User: How can a binder grip a surface where greasy side chains lie among charged ones, burying the first without stranding the second? The target is yeast catabolic L-serine/threonine dehydratase (CHA1), and the binder is a helical miniprotein of 89 residues.

Target: SIVYNKTPLLRQFFPGKASAQFFLKYECLQPSGSFKSRGIGNLIMKSAIRIQKDGKRSPQVFASSGGNAGFAAATACQRLSLPCTVVVPTATKKRMVDKIRNTGAQVIVSGAYWKEADTFLKTNVMNKIDSQVIEPIYVHPFDNPDIWEGHSSMIDEIVQDLKSQHISVNKVKGIVCSVGGGGLYNGIIQGLERYGLADRIPIVGVETNGCHVFNTSLKIGQPVQFKKITSIATSLGTAVISNQTFEYARKYNTRSVVIEDKDVIETCLKYTHQFNMVIEPACGAALHLGYNTKILENALGSKLAADDIVIIIACGGSSNTIKDLEEALDSMRKKDTPVIEVADNFIFPEKNIVNLKSA

Starting binder: SDPEVQKRIDEFRKRVEEVWKKAQELFDKGNTEEALEILFDLYLEIAKFQEETGDLRFLRIAWEVLDRILKLEEEAREKAQEEWEKREE

Modelled complex:
Amino acid sequence: SIVYNKTPLLRQFFPGKASAQFFLKYECLQPSGSFKSRGIGNLIMKSAIRIQKDGKRSPQVFASSGGNAGFAAATACQRLSLPCTVVVPTATKKRMVDKIRNTGAQVIVSGAYWKEADTFLKTNVMNKIDSQVIEPIYVHPFDNPDIWEGHSSMIDEIVQDLKSQHISVNKVKGIVCSVGGGGLYNGIIQGLERYGLADRIPIVGVETNGCHVFNTSLKIGQPVQFKKITSIATSLGTAVISNQTFEYARKYNTRSVVIEDKDVIETCLKYTHQFNMVIEPACGAALHLGYNTKILENALGSKLAADDIVIIIACGGSSNTIKDLEEALDSMRKKDTPVIEVADNFIFPEKNIVNLKSA
Amino acid sequence: SDPEVQKRIDEFRKRVEEVWKKAQELFDKGNTEEALEILFDLYLEIAKFQEETGDLRFLRIAWEVLDRILKLEEEAREKAQEEWEKREE
Repeated sequence: SIVYNKTPLLRQFFPGKASAQFFLKYECLQPSGSFKSRGIGNLIMKSAIRIQKDGKRSPQVFASSGGNAGFAAATACQRLSLPCTVVVPTATKKRMVDKIRNTGAQVIVSGAYWKEADTFLKTNVMNKIDSQVIEPIYVHPFDNPDIWEGHSSMIDEIVQDLKSQHISVNKVKGIVCSVGGGGLYNGIIQGLERYGLADRIPIVGVETNGCHVFNTSLKIGQPVQFKKITSIATSLGTAVISNQTFEYARKYNTRSVVIEDKDVIETCLKYTHQFNMVIEPACGAALHLGYNTKILENALGSKLAADDIVIIIACGGSSNTIKDLEEALDSMRKKDTPVIEVADNFIFPEKNIVNLKSA
Repeated sequence: SDPEVQKRIDEFRKRVEEVWKKAQELFDKGNTEEALEILFDLYLEIAKFQEETGDLRFLRIAWEVLDRILKLEEEAREKAQEEWEKREE
């Protein structure tokens, strides 16, 4: 594709006994290092085409994320030769600021956290453009139908790859993805709907404790907003989910799993050690279920046969280094006192499984 | 109004049709990735020229290429979905 790559779907062998066949969808190989290339690239490309067909104004792209969304916007604009301005919070690591700047995008550092950066973008940058000459394309990190459409293309590729590998889609017993604001989840659902699979293949949505808005919303039965985000998985750290995400989860067979930050960081480091690929905590949360199939089976509500297939979306991300992960883990070990050693399944069964069949 | 600029516009429009024809041939042979790549390369060339000249008329030609890229991507998706529906029958 012009703004995103077709990515591999490859068998992943996790150490230990295998209870199912795991396949990873390698979104870490996208131009921006994450699945965000698909949806954000689609939004930008389609918006730019519409503006050009109108013929009245020039498109310019504006984003307010110092993470994967902002980098994806900048990367897509580099490929499309479109002007791009990204406002990032002051806490944004220099490495990420540099990566965004290296695409040719203008980077402005402002705001203590995302909402302040977004407000600055809207009130101090976008409001000052000459609206008779420029039509702005605002890139939301997750909550836009064109973003979901773009993400859904990974399902077309998965179906195609299963066919080329002579694997029946009926063997797929689950798709595991991390849930932040819900953009990735929405895209997966929309892709599955195109193939009549959304009612047949359950999705296991994974979050980390402290930013588990999806899980809490499902438990309460209405969308919630967290006042404070405390998880290390900053890519999942949104205070709300998309309304569409909540509606899809009520409509379809979706399961919710919440993993502790310590366990996720350990998984990220283990995966890097075993497979020479650095992943961020959001990606590690999903991969954790490959290492811990009992959690996955509990979420699915059934045991997995040896020839069952589970697809894990390796969502990618480029916001951290190995050093960042090691420092985070060291900090957690100094504070982490085991309070609940009753059983791993007790920690996860009621928090990690939300049955939506009655909805 | 500038005859030299109009000549360059005509040249790019002619190239768009030539590259589109080639892309369609590649697509029909199943070489979808190569078809999209030659269209993307053309888009970037026109976009770079527009950036250097500042003339928005070249940007309109570039959007025609983007539109064709999107159309071809949609056709590829439809073909894959049709193959899926046949297997489900």

Advisor: That is a matter of matching shape and charge, which we can examine by comparing each variant with the current lead, the best design so far. All structures and outcomes here are computed, not measured.

User: What does tryptophan in place of the binder's Glu83 do?

Advisor: Predicted affinity is essentially unchanged, so the starting design remains the current lead. On helix 3, Glu83 only grazes the target's Lys163, while tryptophan rests against it. The binder also shifts, and its Ile69 leaves target Ile2, so gains and losses may cancel.

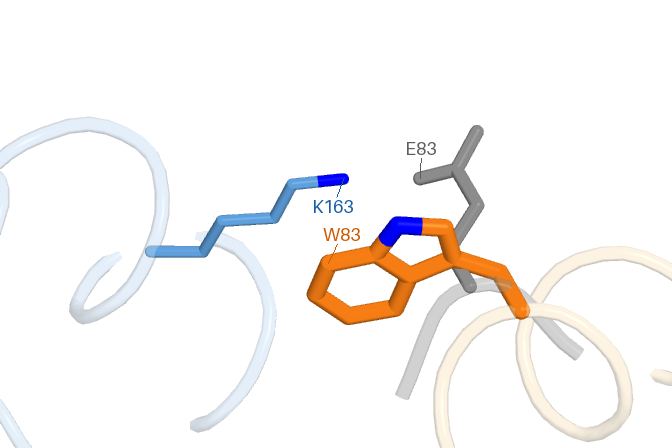
Tryptophan in place of Glu83 beside target Lys163, with the old side chain gray, the new one orange and the target residue blue. These views use one predicted model apiece and draw its polar contacts as dashes; some don't hold up in repeat predictions, and the text doesn't count them.

User: And leucine in place of Gln81?

Advisor: This is a better predicted binder and becomes the current lead. The glutamine, on helix 3, hardly reaches target Arg194 and Tyr195, whereas leucine settles against both. A nonpolar side chain probably suits the tyrosine ring and the arginine's hydrocarbon stem.

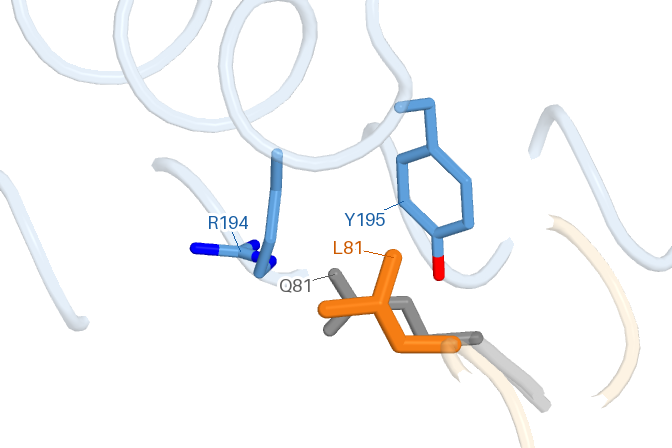
Leucine in place of Gln81, with target Arg194 and Tyr195.

User: What about isoleucine in place of Ala80?

Advisor: Predicted affinity is higher, and the mutation is kept. Alanine makes no lasting contact, but isoleucine extends from helix 3 to target Gln160 and Tyr195, apparently filling space that a methyl group leaves empty.

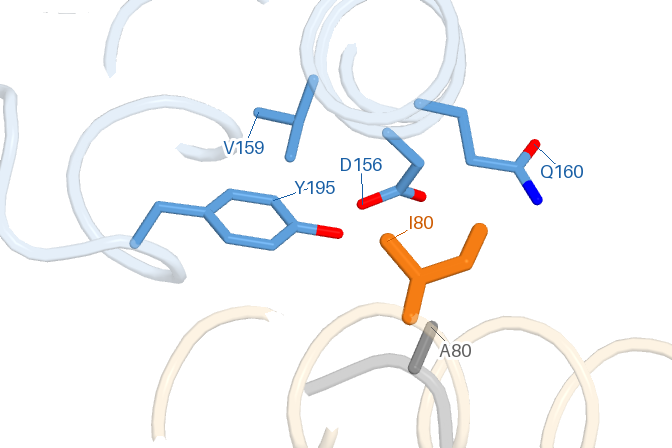
Isoleucine in place of Ala80, with target Asp156, Val159, Gln160 and Tyr195.

User: Suppose a trial combines leucine in place of Ala47 with glutamine in place of Trp63?

Advisor: The result is a far poorer predicted binder, and neither is kept. On helix 2, alanine only brushes target Ser81, and leucine does little more with Leu80 and Ser81. On helix 3, glutamine still meets target Ile49 and Gln52, but loses tryptophan's contact with Lys53 and its hydrogen bond to the Ile49 backbone. The binder shifts too. Losing the ring is a plausible cause, though this trial cannot separate the mutations.

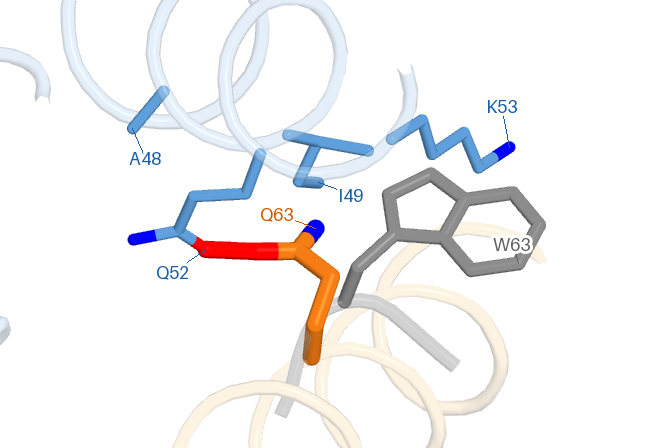
Glutamine in place of Trp63, with target Ala48, Ile49, Gln52 and Lys53.

User: How about methionine in place of Ile69, with leucine in place of Trp84?

Advisor: Predicted affinity is far lower, so both are dropped. In the current lead, these helix 3 residues hold distant parts of the site. Ile69 touches target Ile2, while Trp84 lies against target Val159, Val169, Tyr195 and Leu197 and hydrogen-bonds to the Tyr195 backbone. The variant cannot be placed reliably on the target. Leucine lacks tryptophan's breadth and ring NH, which may matter, but methionine could share the blame.

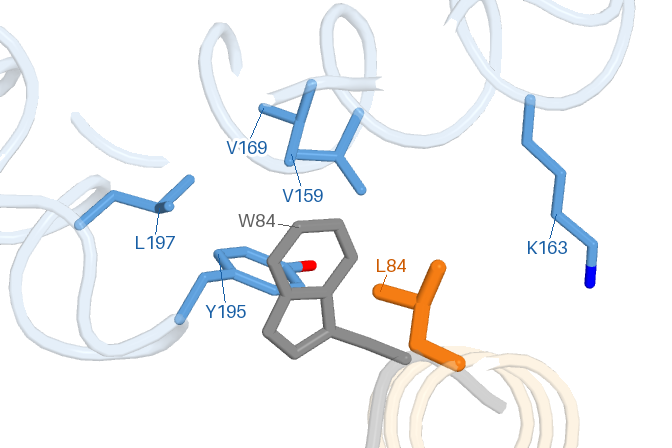
Leucine in place of Trp84, with target Val159, Lys163, Val169, Tyr195 and Leu197.

User: What comes of methionine in place of Ala47 plus tryptophan in place of Gln50?

Advisor: Together they give a better predicted binder, and both carry forward. Methionine leans on target Ser81, which alanine scarcely reaches, and tryptophan meets target Ser58, whereas glutamine has no steady partner. Nearby, binder Leu56, Leu59 and Trp63 pick up target Lys56, Ser58 and Pro59, respectively, though binder Arg77 loses its salt bridge to Asp156. The larger side chains seem to extend helix 2's reach, but neither can be credited alone here.

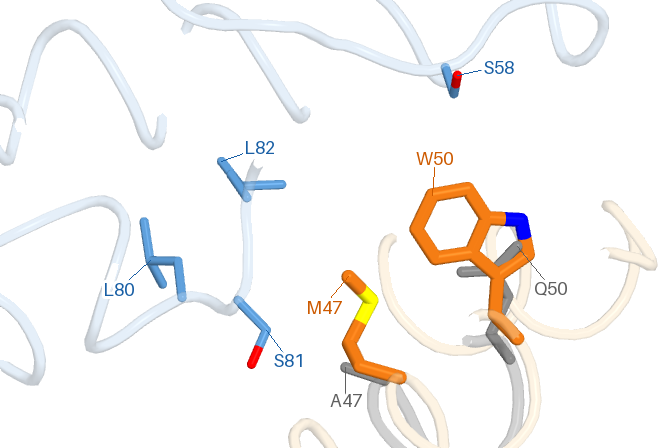
Methionine in place of Ala47 and tryptophan in place of Gln50, with target Ser58, Leu80, Ser81 and Leu82.

User: And glutamate in place of Arg77?

Advisor: That makes a far poorer predicted binder, and arginine stays. From helix 3, it hydrogen-bonds to target Tyr4 and lies along Ser153 and Asp156. Glutamate loses these contacts and brings a negative charge close to Asp156, so repulsion is a likely cause. Contacts with target Lys56 and Ser58 also disappear.

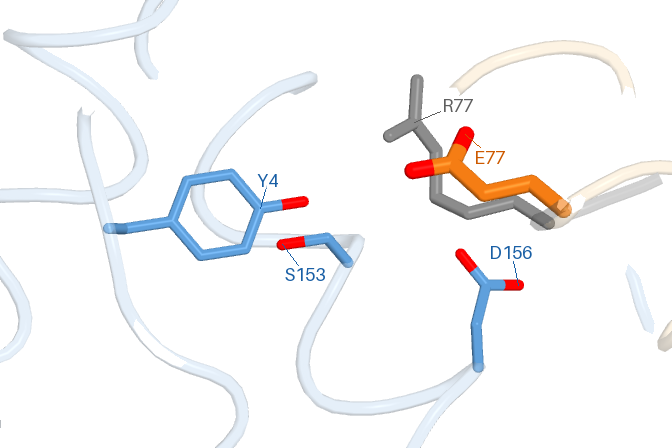
Glutamate in place of Arg77, with target Tyr4, Ser153 and Asp156.

User: What does serine in place of Trp50 do?

Advisor: Predicted affinity is lower, so the current lead stands. Serine gives up tryptophan's contact with target Ser58 and finds no replacement. Binder Met47 and Leu56 also part from target Ser81 and Lys56. Serine may be too short to support this edge of the interface.

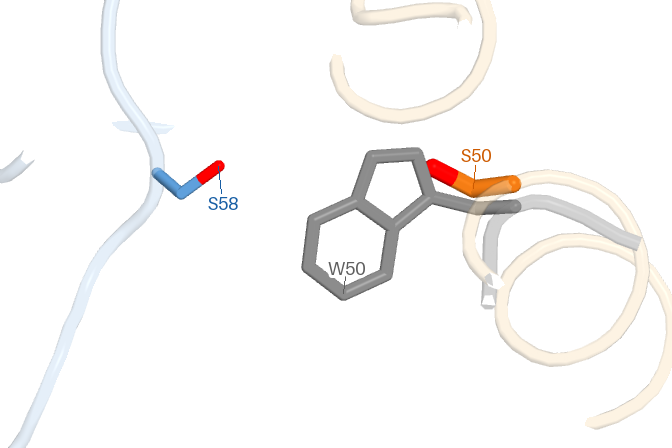
Serine in place of Trp50, with target Ser58.

User: How does lysine in place of Trp63 fare?

Advisor: The variant is a poorer predicted binder and is set aside. Tryptophan now sits among target Ala48, Gln52, Pro59 and Leu82, and lysine reaches all but Leu82. A flexible, charged chain probably fits this largely nonpolar patch less well than a ring.

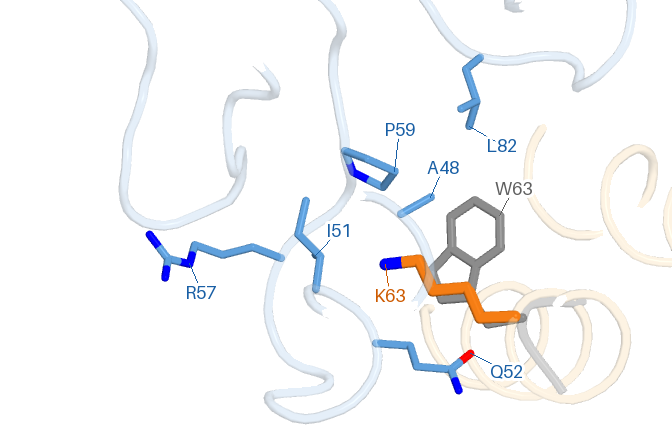
Lysine in place of Trp63, with target Ala48, Ile51, Gln52, Arg57, Pro59 and Leu82.

User: And phenylalanine in place of Trp63?

Advisor: Predicted affinity is slightly higher, making this the current lead. Phenylalanine touches the same target residues, Ala48, Gln52, Pro59 and Leu82, so a smaller ring appears sufficient. The contacts do not explain the small gain.

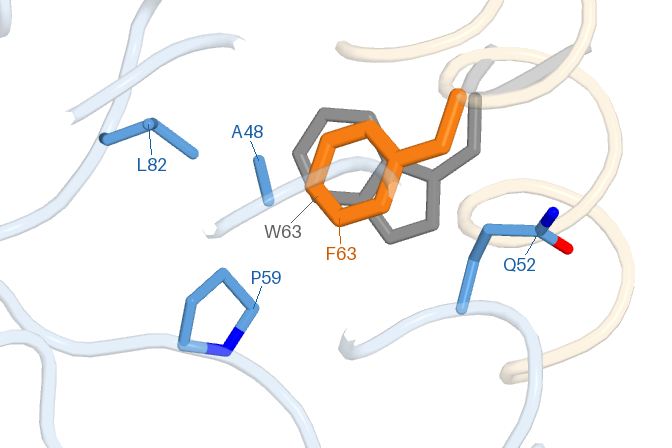
Phenylalanine in place of Trp63, with target Ala48, Gln52, Pro59 and Leu82.

User: What about isoleucine in place of Leu66?

Advisor: It is about as good a predicted binder, and leucine stays. Either isomer nestles against target Met45 and Ile49 from helix 3, suggesting that this hydrophobic spot tolerates a change in branching.

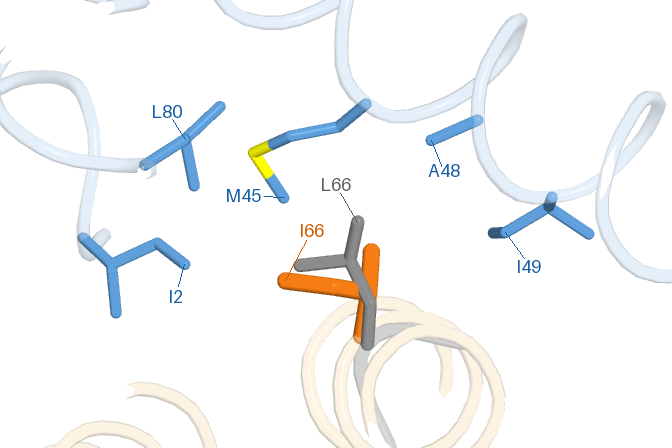
Isoleucine in place of Leu66, with target Ile2, Met45, Ala48, Ile49 and Leu80.

User: Suppose we have glutamine in place of Trp50 and asparagine in place of Leu56?

Advisor: Predicted affinity stays about level, and the current lead is unchanged. Glutamine loses the contact with target Ser58. On helix 3, asparagine only skims target Lys56 and Ser58, where leucine rests on Lys56. Binder Arg60 gains a hydrogen bond to the target's Gly55 backbone, which might compensate. Tryptophan is thus dispensable in this pairing, despite the result with serine.

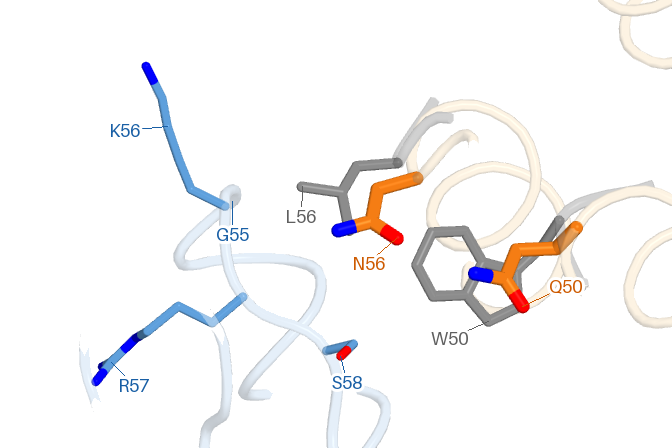
Glutamine in place of Trp50 and asparagine in place of Leu56, with target Gly55, Lys56, Arg57 and Ser58.

User: What happens with asparagine in place of Phe63?

Advisor: A poorer predicted binder results, so phenylalanine remains. Asparagine keeps target Gln52 but loses Ala48, Pro59 and Leu82. It is presumably too small and polar to cover those nonpolar side chains.

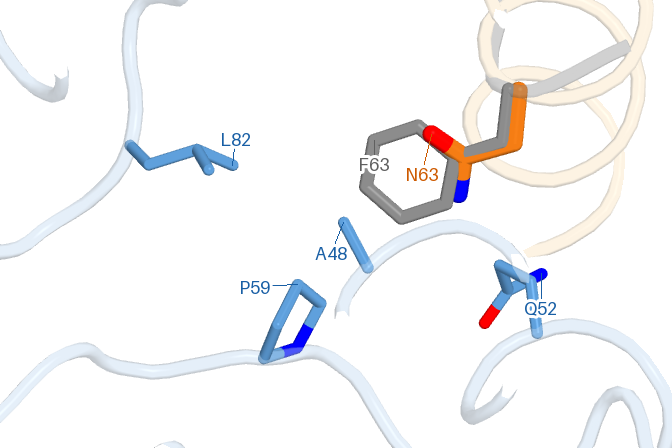
Asparagine in place of Phe63, with target Ala48, Gln52, Pro59 and Leu82.

User: And aspartate in place of Leu66?

Advisor: Predicted affinity is far lower, and the mutation is dropped. Leucine lies against target Met45 and Ile49, while with aspartate no dependable arrangement of the complex emerges. The likely reason is the cost of stripping water from a charge to bury it against hydrophobic residues.

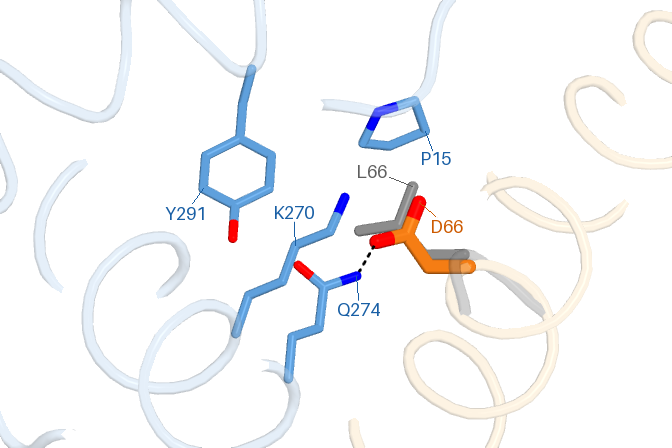
Aspartate in place of Leu66, with the old binder overlaid on the new pose and target Pro15, Lys270, Gln274 and Tyr291 drawn.

User: Which design ranks highest overall?

Advisor: The one carrying Met47, Trp50, Phe63, Ile80 and Leu81, a far better predicted binder than the start, with a confidently modelled interface.

Its sequence: SDPEVQKRIDEFRKRVEEVWKKAQELFDKGNTEEALEILFDLYLEIMKFWEETGDLRFLRIAFEVLDRILKLEEEAREKILEEWEKREE

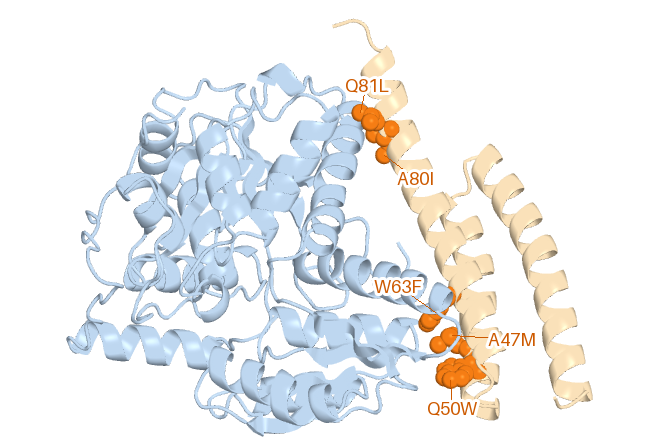
The final complex, with the target pale blue, the binder pale orange and side chains that differ from the start as orange spheres.

User: So what does this target want from a binder?

Advisor: The predictions favor a long helix that joins the target's nonpolar patches. At binder position 63 they favor an aromatic ring against target Ala48, Pro59 and Leu82, with phenylalanine slightly ahead of tryptophan. At 66, leucine or isoleucine suits target Met45 and Ile49. Binder Ile80 and Leu81 each add useful nonpolar bulk around target Tyr195, where Trp84 also looks important, although it is never changed alone. Between the patches, binder Arg77 complements target Asp156.

On helix 2, Met47 and Trp50 help as a pair, though the evidence for needing tryptophan is mixed. The predictions argue against serine at binder position 50, lysine or asparagine at 63 and, most strongly, a negative charge at 66 or 77.